# Nanobody interface review: a RelE/ParE family toxin

The target is the RelE/ParE family toxin component of a toxin-antitoxin system from Arcobacteraceae.

Target sequence: MIITLHAAKRFLERVIGKTEFTNKDLELANAYLTKVLKNVVPTSVAKSFALPGFENQFYVVHKHNAIITIIPKRD

Starting nanobody (VHH), numbered sequentially along the chain: QVQLQESGGGLVQPGGSLRLSCAASGTSISNNVLGWYRQAPGKERELVASILMGDYTSYAESVEGRFTISRDNVKNTLYLQMNSLKPEDTAMYYCRDFGRNSWGQGTQVTVSS

In silico complex, binder last:
């Protein structure tokens, strides 16, 4: 599972709520997402799934082996 | 369901220190994304510090180098060590479990001469 820079940025912005972040923050977000998603098996079709640990708040959008973005669940 | 209880706030002089505690019950916080927020009168609630899985920590620029977030998995408690306090740090401080979107009731920190 490859975490795109865009997905790491969206995690910080949307999940954590940081509007400004350093390269260290991005590295930490990438490491976190890599760890919590390591056992997820993505399909070959663009799909979304609940972000582990945030199942009622966010889902992950992926394409192939890449995590594209993180978006909030609508009520 | 998780419940969060903050404590450790109080009145302190500029340059002083306080340690806030956030005791969690109902579930383990050992792998949770957690953070401290603060809200001063008339301002929006702002993120002060966060801790991701393990010891991955991040801070607001205004508190970097002065505040330290940490977690004790045995006591199931989140901490915020606040050093070199300034009047601008005066606020109600809240802990949050991001994954459960759970908030504590807050503890007041007042920094005044």
């Amino acid at each position: 599972m490859i975490i795109t820079l865009h997905a790491a940025k969206r995690f910080l912005e949307r999940v954590i709520g940081k509007t400004e972040f350093t390269n260290k923050d991005l590295e930490l977000a990438n490491a976190y997402l890599t760890k919590v998603l390591k056992n997820v098996v993505p399909t070959s079709v663009a799909k979304s799934f609940a972000l582990p640990g945030f199942e009622n708040q966010f889902y992950v959008v992926h394409k192939h082996n890449a995590i594209i973005t993180i978006i909030p669940k609508r009520d | 369901q998780v419940q969060l209880q903050e404590s450790g706030g109080g009145l302190v002089q500029p340059g002083g220190s306080l340690r806030l505690s956030c005791a969690a019950s109902g579930t383990s916080i050992s792998n949770n994304v957690l953070g401290w927020y603060r809200q001063a009168p008339g301002k929006e609630r702002e993120l002060v510090a966060s801790i991701l899985m393990g010891d991955y920590t991040s801070y607001a620029e205004s508190v970097e180098g002065r505040f330290t977030i940490s977690r004790d998995n045995v006591k199931n408690t989140l901490y915020l060590q606040m050093n070199s306090l300034k009047p601008e740090d005066t606020a109600m401080y809240y802990c949050r479990d991001f994954g459960r979107n759970s908030w504590g009731q807050g503890t007041q920190v007042t920094v005044s001469s």

Every structure and binding outcome described here was computed, and nothing was measured.

## CDR2 and CDR1 around target Y32

Round 1 introduced Y56R in CDR2 and R96Q in CDR3, a pair strongly disfavored by the calculation. Binder Y56 had rested against target L28, A31 and Y32, whereas binder R96 had no consistent partner. The mutant could not be placed reliably on the target. Trading an aromatic ring for a charge beside a nonpolar patch is a plausible cause, although the two mutations were not separated.

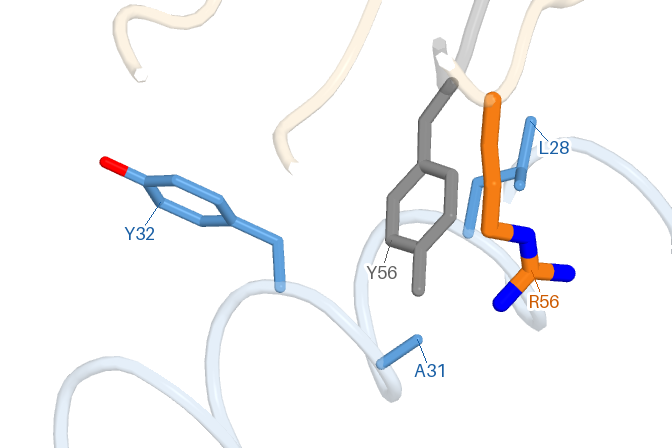
Binder Y56R beside target L28, A31 and Y32, with the old side chain in gray, the new one in orange and target residues in blue. Here and below, any dashes link polar atoms that lie close in one sampled model; a bond that most other predictions lack is treated as absent in the text.

In round 2, Y56S alone was predicted to weaken binding greatly. Serine is too short to cover target L28, A31 and Y32 as the ring had, and no dependable binding mode emerged. The starting interface apparently relied on that packing.

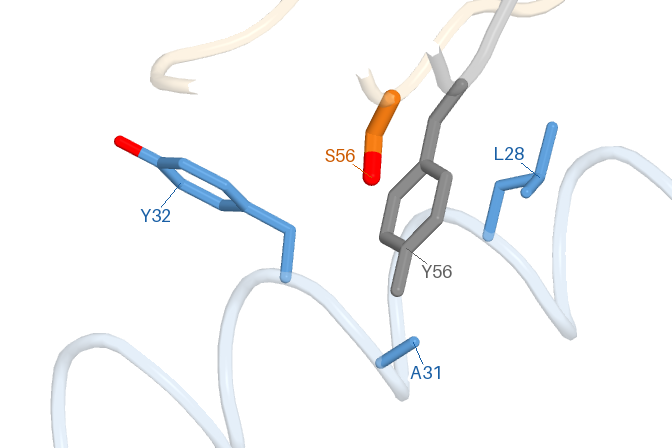
Binder Y56S with target L28, A31 and Y32.

Round 3 combined L52H and Y59L in CDR2 and was predicted to be highly deleterious. Binder L52 had packed against target F11 and Y32, while binder Y59 only grazed target K18. The modelled complex became uncertain. A polar histidine may suit those aromatic neighbors poorly, but Y59L could also have contributed.

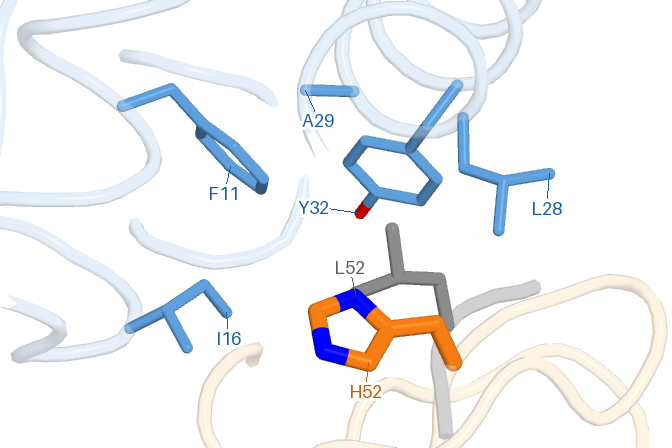
Binder L52H among target F11, I16, L28, A29 and Y32.

The CDR1 mutation V33I, in round 4, was disfavored by the calculation. Binder V33 had sat against target Y32 and F54, and the isoleucine variant had no trustworthy placement. Since the side chain remained hydrophobic and branched, the site may simply have lacked room for an extra carbon.

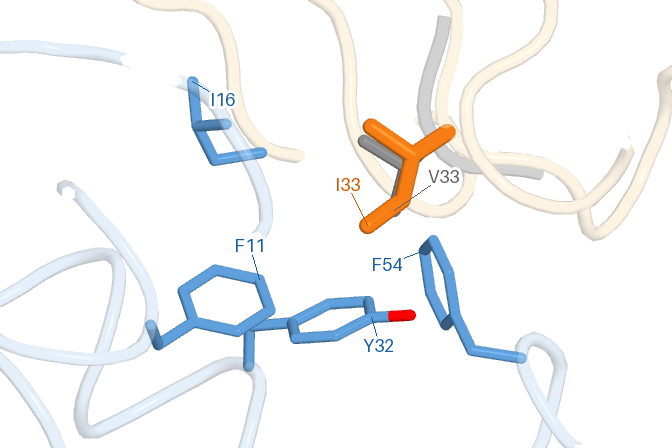
Binder V33I near target F11, I16, Y32 and F54.

## CDR3 along target Q57

Round 5 made F98R, which was predicted to weaken binding sharply. Binder F98 had packed against target I16 and F54, with its backbone hydrogen-bonded to target Q57. The arginine's contacts could not be assigned because the complex was poorly defined. In this background, the aromatic packing seemed hard to spare.

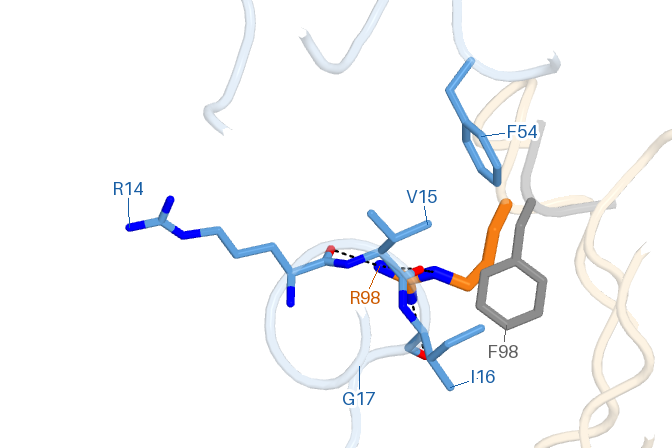
Binder F98R with target R14, V15, I16, G17 and F54.

The calculation strongly disfavored G99E in round 6. Binder G99 had made a backbone hydrogen bond to target Q57, and the mutant settled into no reliable orientation. Glutamate adds both bulk and charge, and the contacts did not show which mattered.

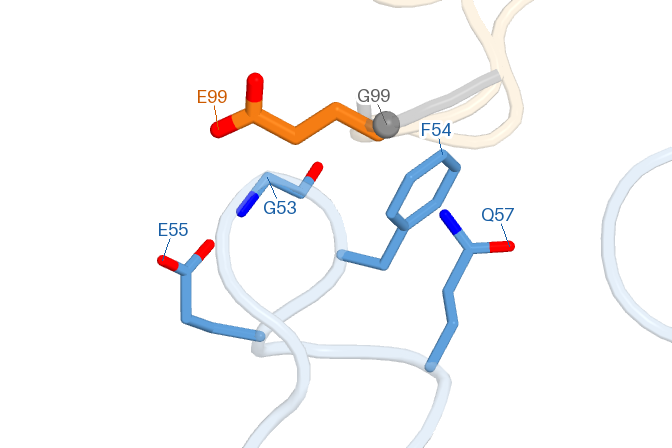
Binder G99E beside target G53, F54, E55 and Q57.

R100P, in round 7, was predicted to be severely deleterious. Binder R100 had only brushed target Q57, so lost contact hardly explains why the modelled complex became unreliable. Proline restricts the backbone and may have distorted the adjoining stretch of CDR3. The starting sequence remained the working design.

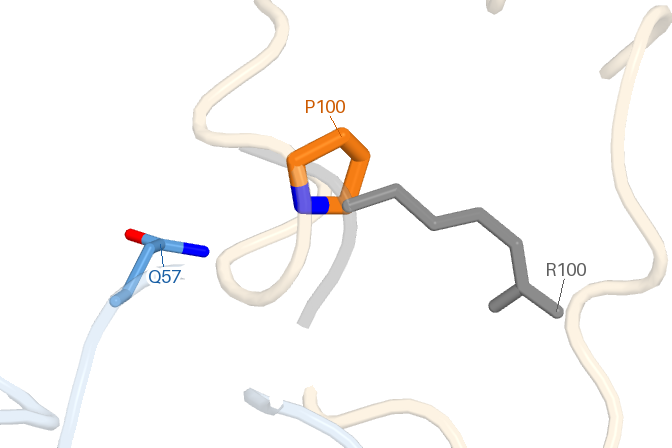
Binder R100P near target Q57.

## The surface around target V15, I16 and K18

Round 8 made S58I in CDR2, a mutation predicted to strengthen binding. Binder S58 had hydrogen-bonded to target D25, whereas isoleucine packed against target K18, whose side chain has a long nonpolar stem. Elsewhere, binder framework residue Y37 gained a hydrogen bond to the backbone of target I16. These gains apparently outweighed the lost polar contact, and S58I entered the working design.

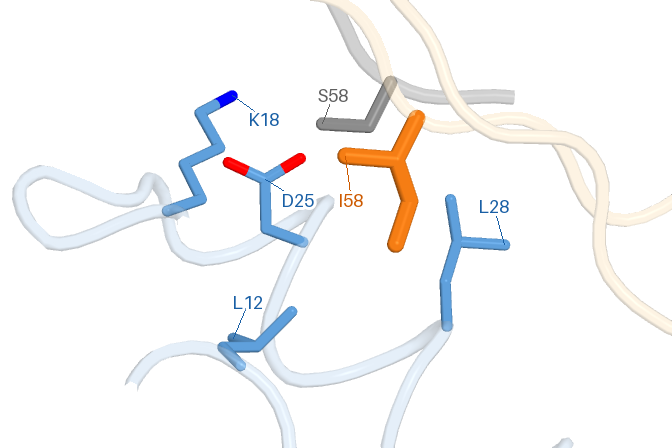
Binder S58I among target L12, K18, D25 and L28.

Round 9 added Y56S, T57L and F98R, a combination favored by the calculation. Binder position 56 gave up its aromatic packing and retained only slight contact with target L28, which position 57 skimmed both before and after. Binder R98 lost the phenylalanine's contact with target I16 but kept the packing on V15 and F54 and the backbone bond to Q57. It also reached target F58, bonded further to Q57, and hydrogen-bonded to the backbones of R14 and V15. Binder E61 came against target K18.

Arginine can pack with its stem while donating hydrogen bonds from its tip, which may suit this mixed surface. Yet Y56S and F98R had each been strongly disfavored in the starting design. Their effects evidently depended on context, whether from S58I, T57L or each other. All three mutations were carried forward.

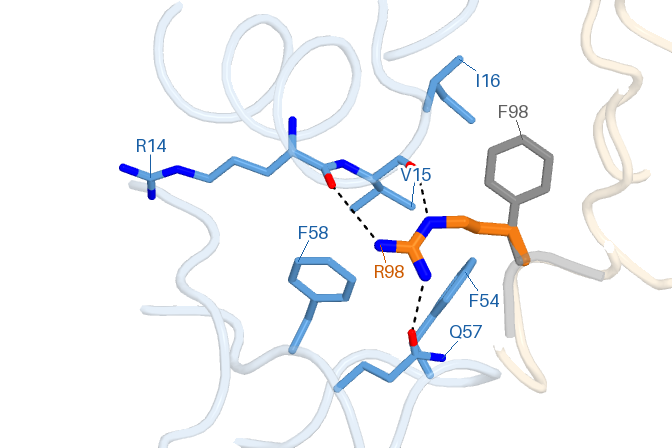
Binder F98R with target R14, V15, I16, F54, Q57 and F58.

## Target Y32, the G53–F54 loop and the CDR1 periphery

In round 10, V33T and S50G together were predicted to weaken binding. Binder T33 kept valine's contact with target F54 but lost Y32, and binder G50 lost serine's light touch on target I16. Binder M53 and E61 stopped packing against target K35 and K18, respectively. New packing of binder S56 on target L28 and a salt bridge from binder E64 to target K24 apparently did not compensate. A hydroxyl beside the aromatic rings or a gap at binder position 50 could have been responsible.

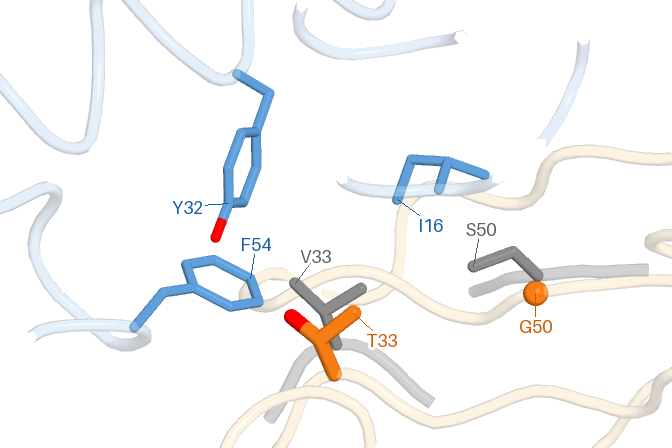
Binder V33T and S50G with target I16, Y32 and F54.

Round 11 paired M53P in CDR2 with G99N in CDR3 and was predicted to be beneficial. Binder P53 preserved methionine's packing on target Y32 but no longer reached K35. Binder N99 kept the backbone bond to target Q57, while adding packing on F54 and a hydrogen bond to the G53 backbone. Binder S50 and S56 settled against target I16 and L28, respectively, though binder E61 lost its packing on target K18. A small neutral amide seems well matched to the target loop, but its effect was not isolated from the proline's. Both mutations joined the working design.

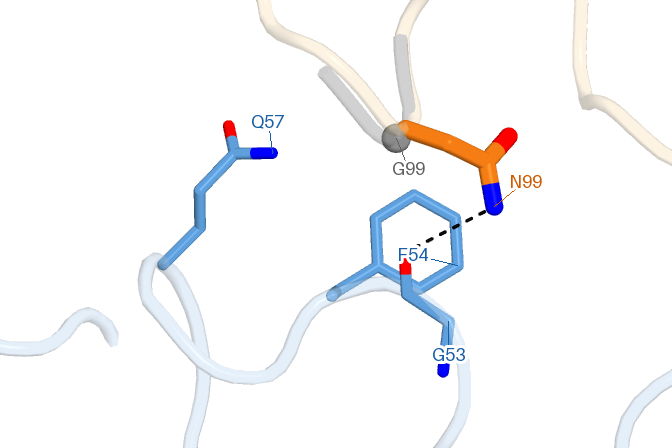
Binder G99N beside target G53, F54 and Q57.

S28T, the CDR1 mutation of round 12, was predicted to be neutral. Neither serine nor threonine made persistent contact with the target, consistent with a conservative change outside the interface. It was not retained.

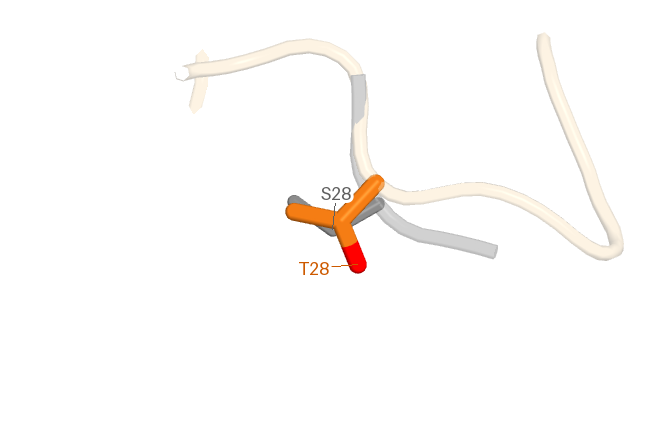
Binder S28T, with no target residue close enough to be drawn.

## CDR2 and CDR3 across target I16 and F54

Round 13 brought together S50T, L52I and R96Y, and the calculation disfavored the set. Binder T50 and I52 still packed on target I16 and Y32, respectively, and position 96 exchanged a marginal contact with target V15 for one with Q57. The losses lay elsewhere: binder V33 left target Y32, binder I58 left target I16, and binder R98 lost its bond to the target R14 backbone. Branching close to the CDR2 backbone may have displaced neighbors, although R96Y could share the blame.

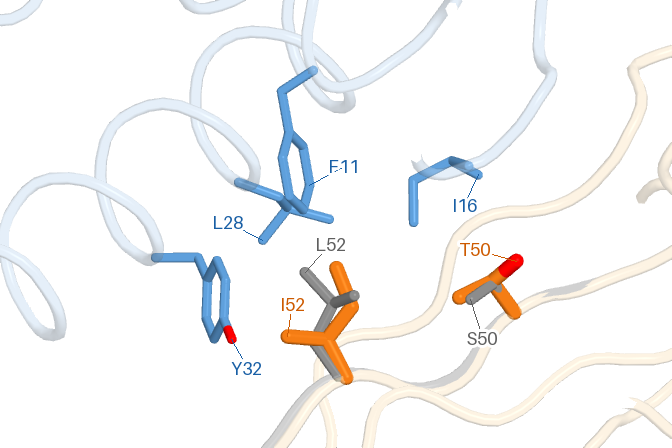
Binder L52I and S50T with target F11, I16, L28 and Y32.

I58V, R98Q and N99F, in round 14, were predicted to weaken binding substantially. Where binder I58 had packed on target I16, the shorter valine only skirted I16, K18, D25 and L28. Binder Q98 held on to target F54, the V15 backbone and its own backbone bond to Q57, but lost arginine's other hydrogen bonds and the packing on target V15 and F58. Binder F99 lay against target G53 and F54 without asparagine's bond to G53. Binder L52 gained contact with target F11, which apparently could not offset the thinner network.

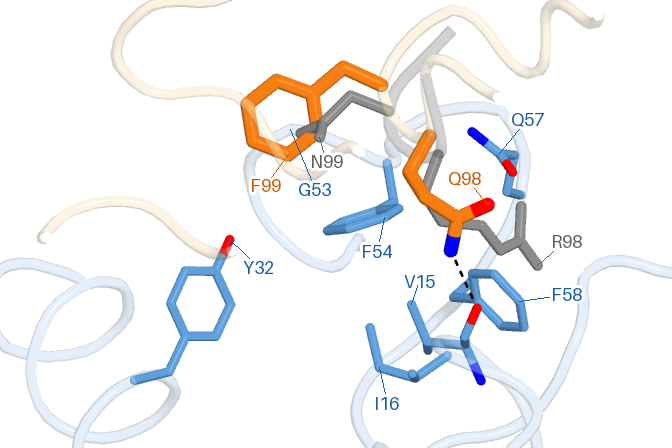
Binder R98Q and N99F with target V15, I16, Y32, G53, F54, Q57 and F58.

Round 15 tested L52F with N99V, a pairing heavily disfavored by the calculation. Binder F52 spread across target F11, I16, L28 and Y32, where leucine had packed only on Y32. However, binder S50 and I58 lost target I16, with I58 moving onto target K18 and L28, and binder V33 lost target F54. Binder V99 kept its contacts with target F54 and Q57 but lacked the bond to G53. The larger ring may have crowded its neighbors, or the missing amide may have mattered more.

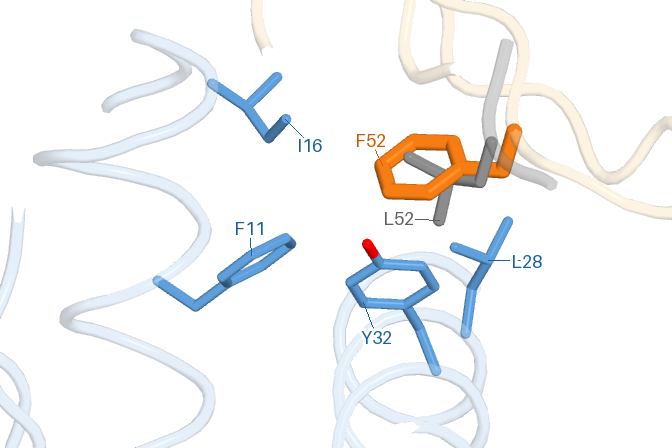
Binder L52F among target F11, I16, L28 and Y32.

In round 16, N99Y and N101L were predicted to be strongly deleterious. Binder Y99 lost asparagine's hydrogen bonds and packing, leaving only a glancing contact with target G53, while position 101 stayed against target Q57. Binder R98 lost its hold on target R14 and V15 and gained packing on G53, and binder Y37 gained packing on target I16. The pattern suggests that the bulky tyrosine shifted CDR3, though N101L cannot be excluded.

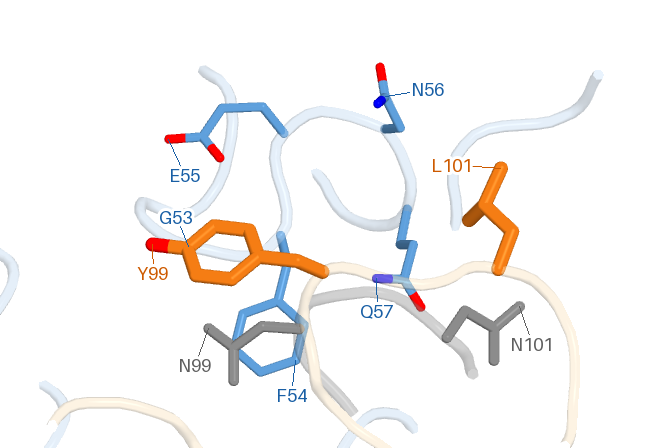
Binder N99Y and N101L along target G53, F54, E55, N56 and Q57.

Round 17 made L57W and I58N, which were predicted to weaken binding markedly. Binder position 57 still scarcely reached target L28. Binder N58 replaced isoleucine's packing on target I16 with faint contacts to L12, K18, D25 and L28. Binder L47 and S50 also came away from target I16, and the salt bridge from binder E61 to target K18 disappeared. A polar residue at binder position 58 probably loosened this cluster, in keeping with round 8, although the tryptophan was not tested alone.

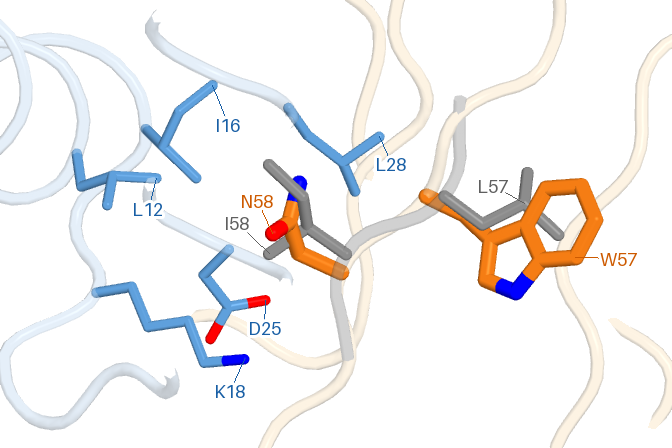
Binder I58N and L57W with target L12, I16, K18, D25 and L28.

## The whole interface

The best design was the working design from round 11, carrying M53P, Y56S, T57L, S58I, F98R and G99N. The calculation strongly favored it over the start, and its interface was predicted with confidence.

Final sequence: QVQLQESGGGLVQPGGSLRLSCAASGTSISNNVLGWYRQAPGKERELVASILPGDSLIYAESVEGRFTISRDNVKNTLYLQMNSLKPEDTAMYYCRDRNRNSWGQGTQVTVSS

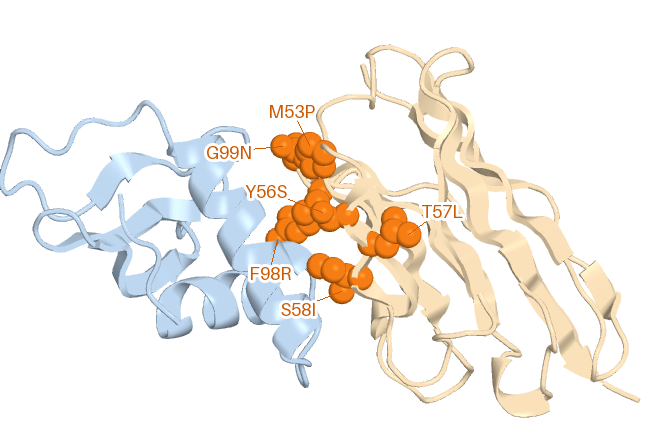
The final complex, with the target in pale blue, the binder in pale orange and side chains that differ from the start as orange spheres.

The predictions favor a binder that surrounds target I16, covers Y32 and F54, and hydrogen-bonds to nearby target backbone. Isoleucine at binder position 58 has the clearest support, having been favored on its own. It joined binder L47, S50 and Y37 around target I16, while binder Y59 and E61 held target K18. Against target Y32, the preferred binder residues were the modestly sized, nonpolar V33, L52 and P53.

In CDR3, the predictions favor side chains that both pack and hydrogen-bond: arginine at 98, reaching target R14 and V15, and asparagine at 99, reaching target G53. Both also kept backbone bonds to target Q57.

The calculations argue against isoleucine at binder position 33 and proline at 100. Mostly from combined mutations, they also discourage replacing L52, making 58 smaller or polar, shortening R98, and putting acidic, aromatic or branched nonpolar residues at 99. Binder S56 and R98 were favored only together and alongside L57 and I58, so neither should be expected to transfer alone.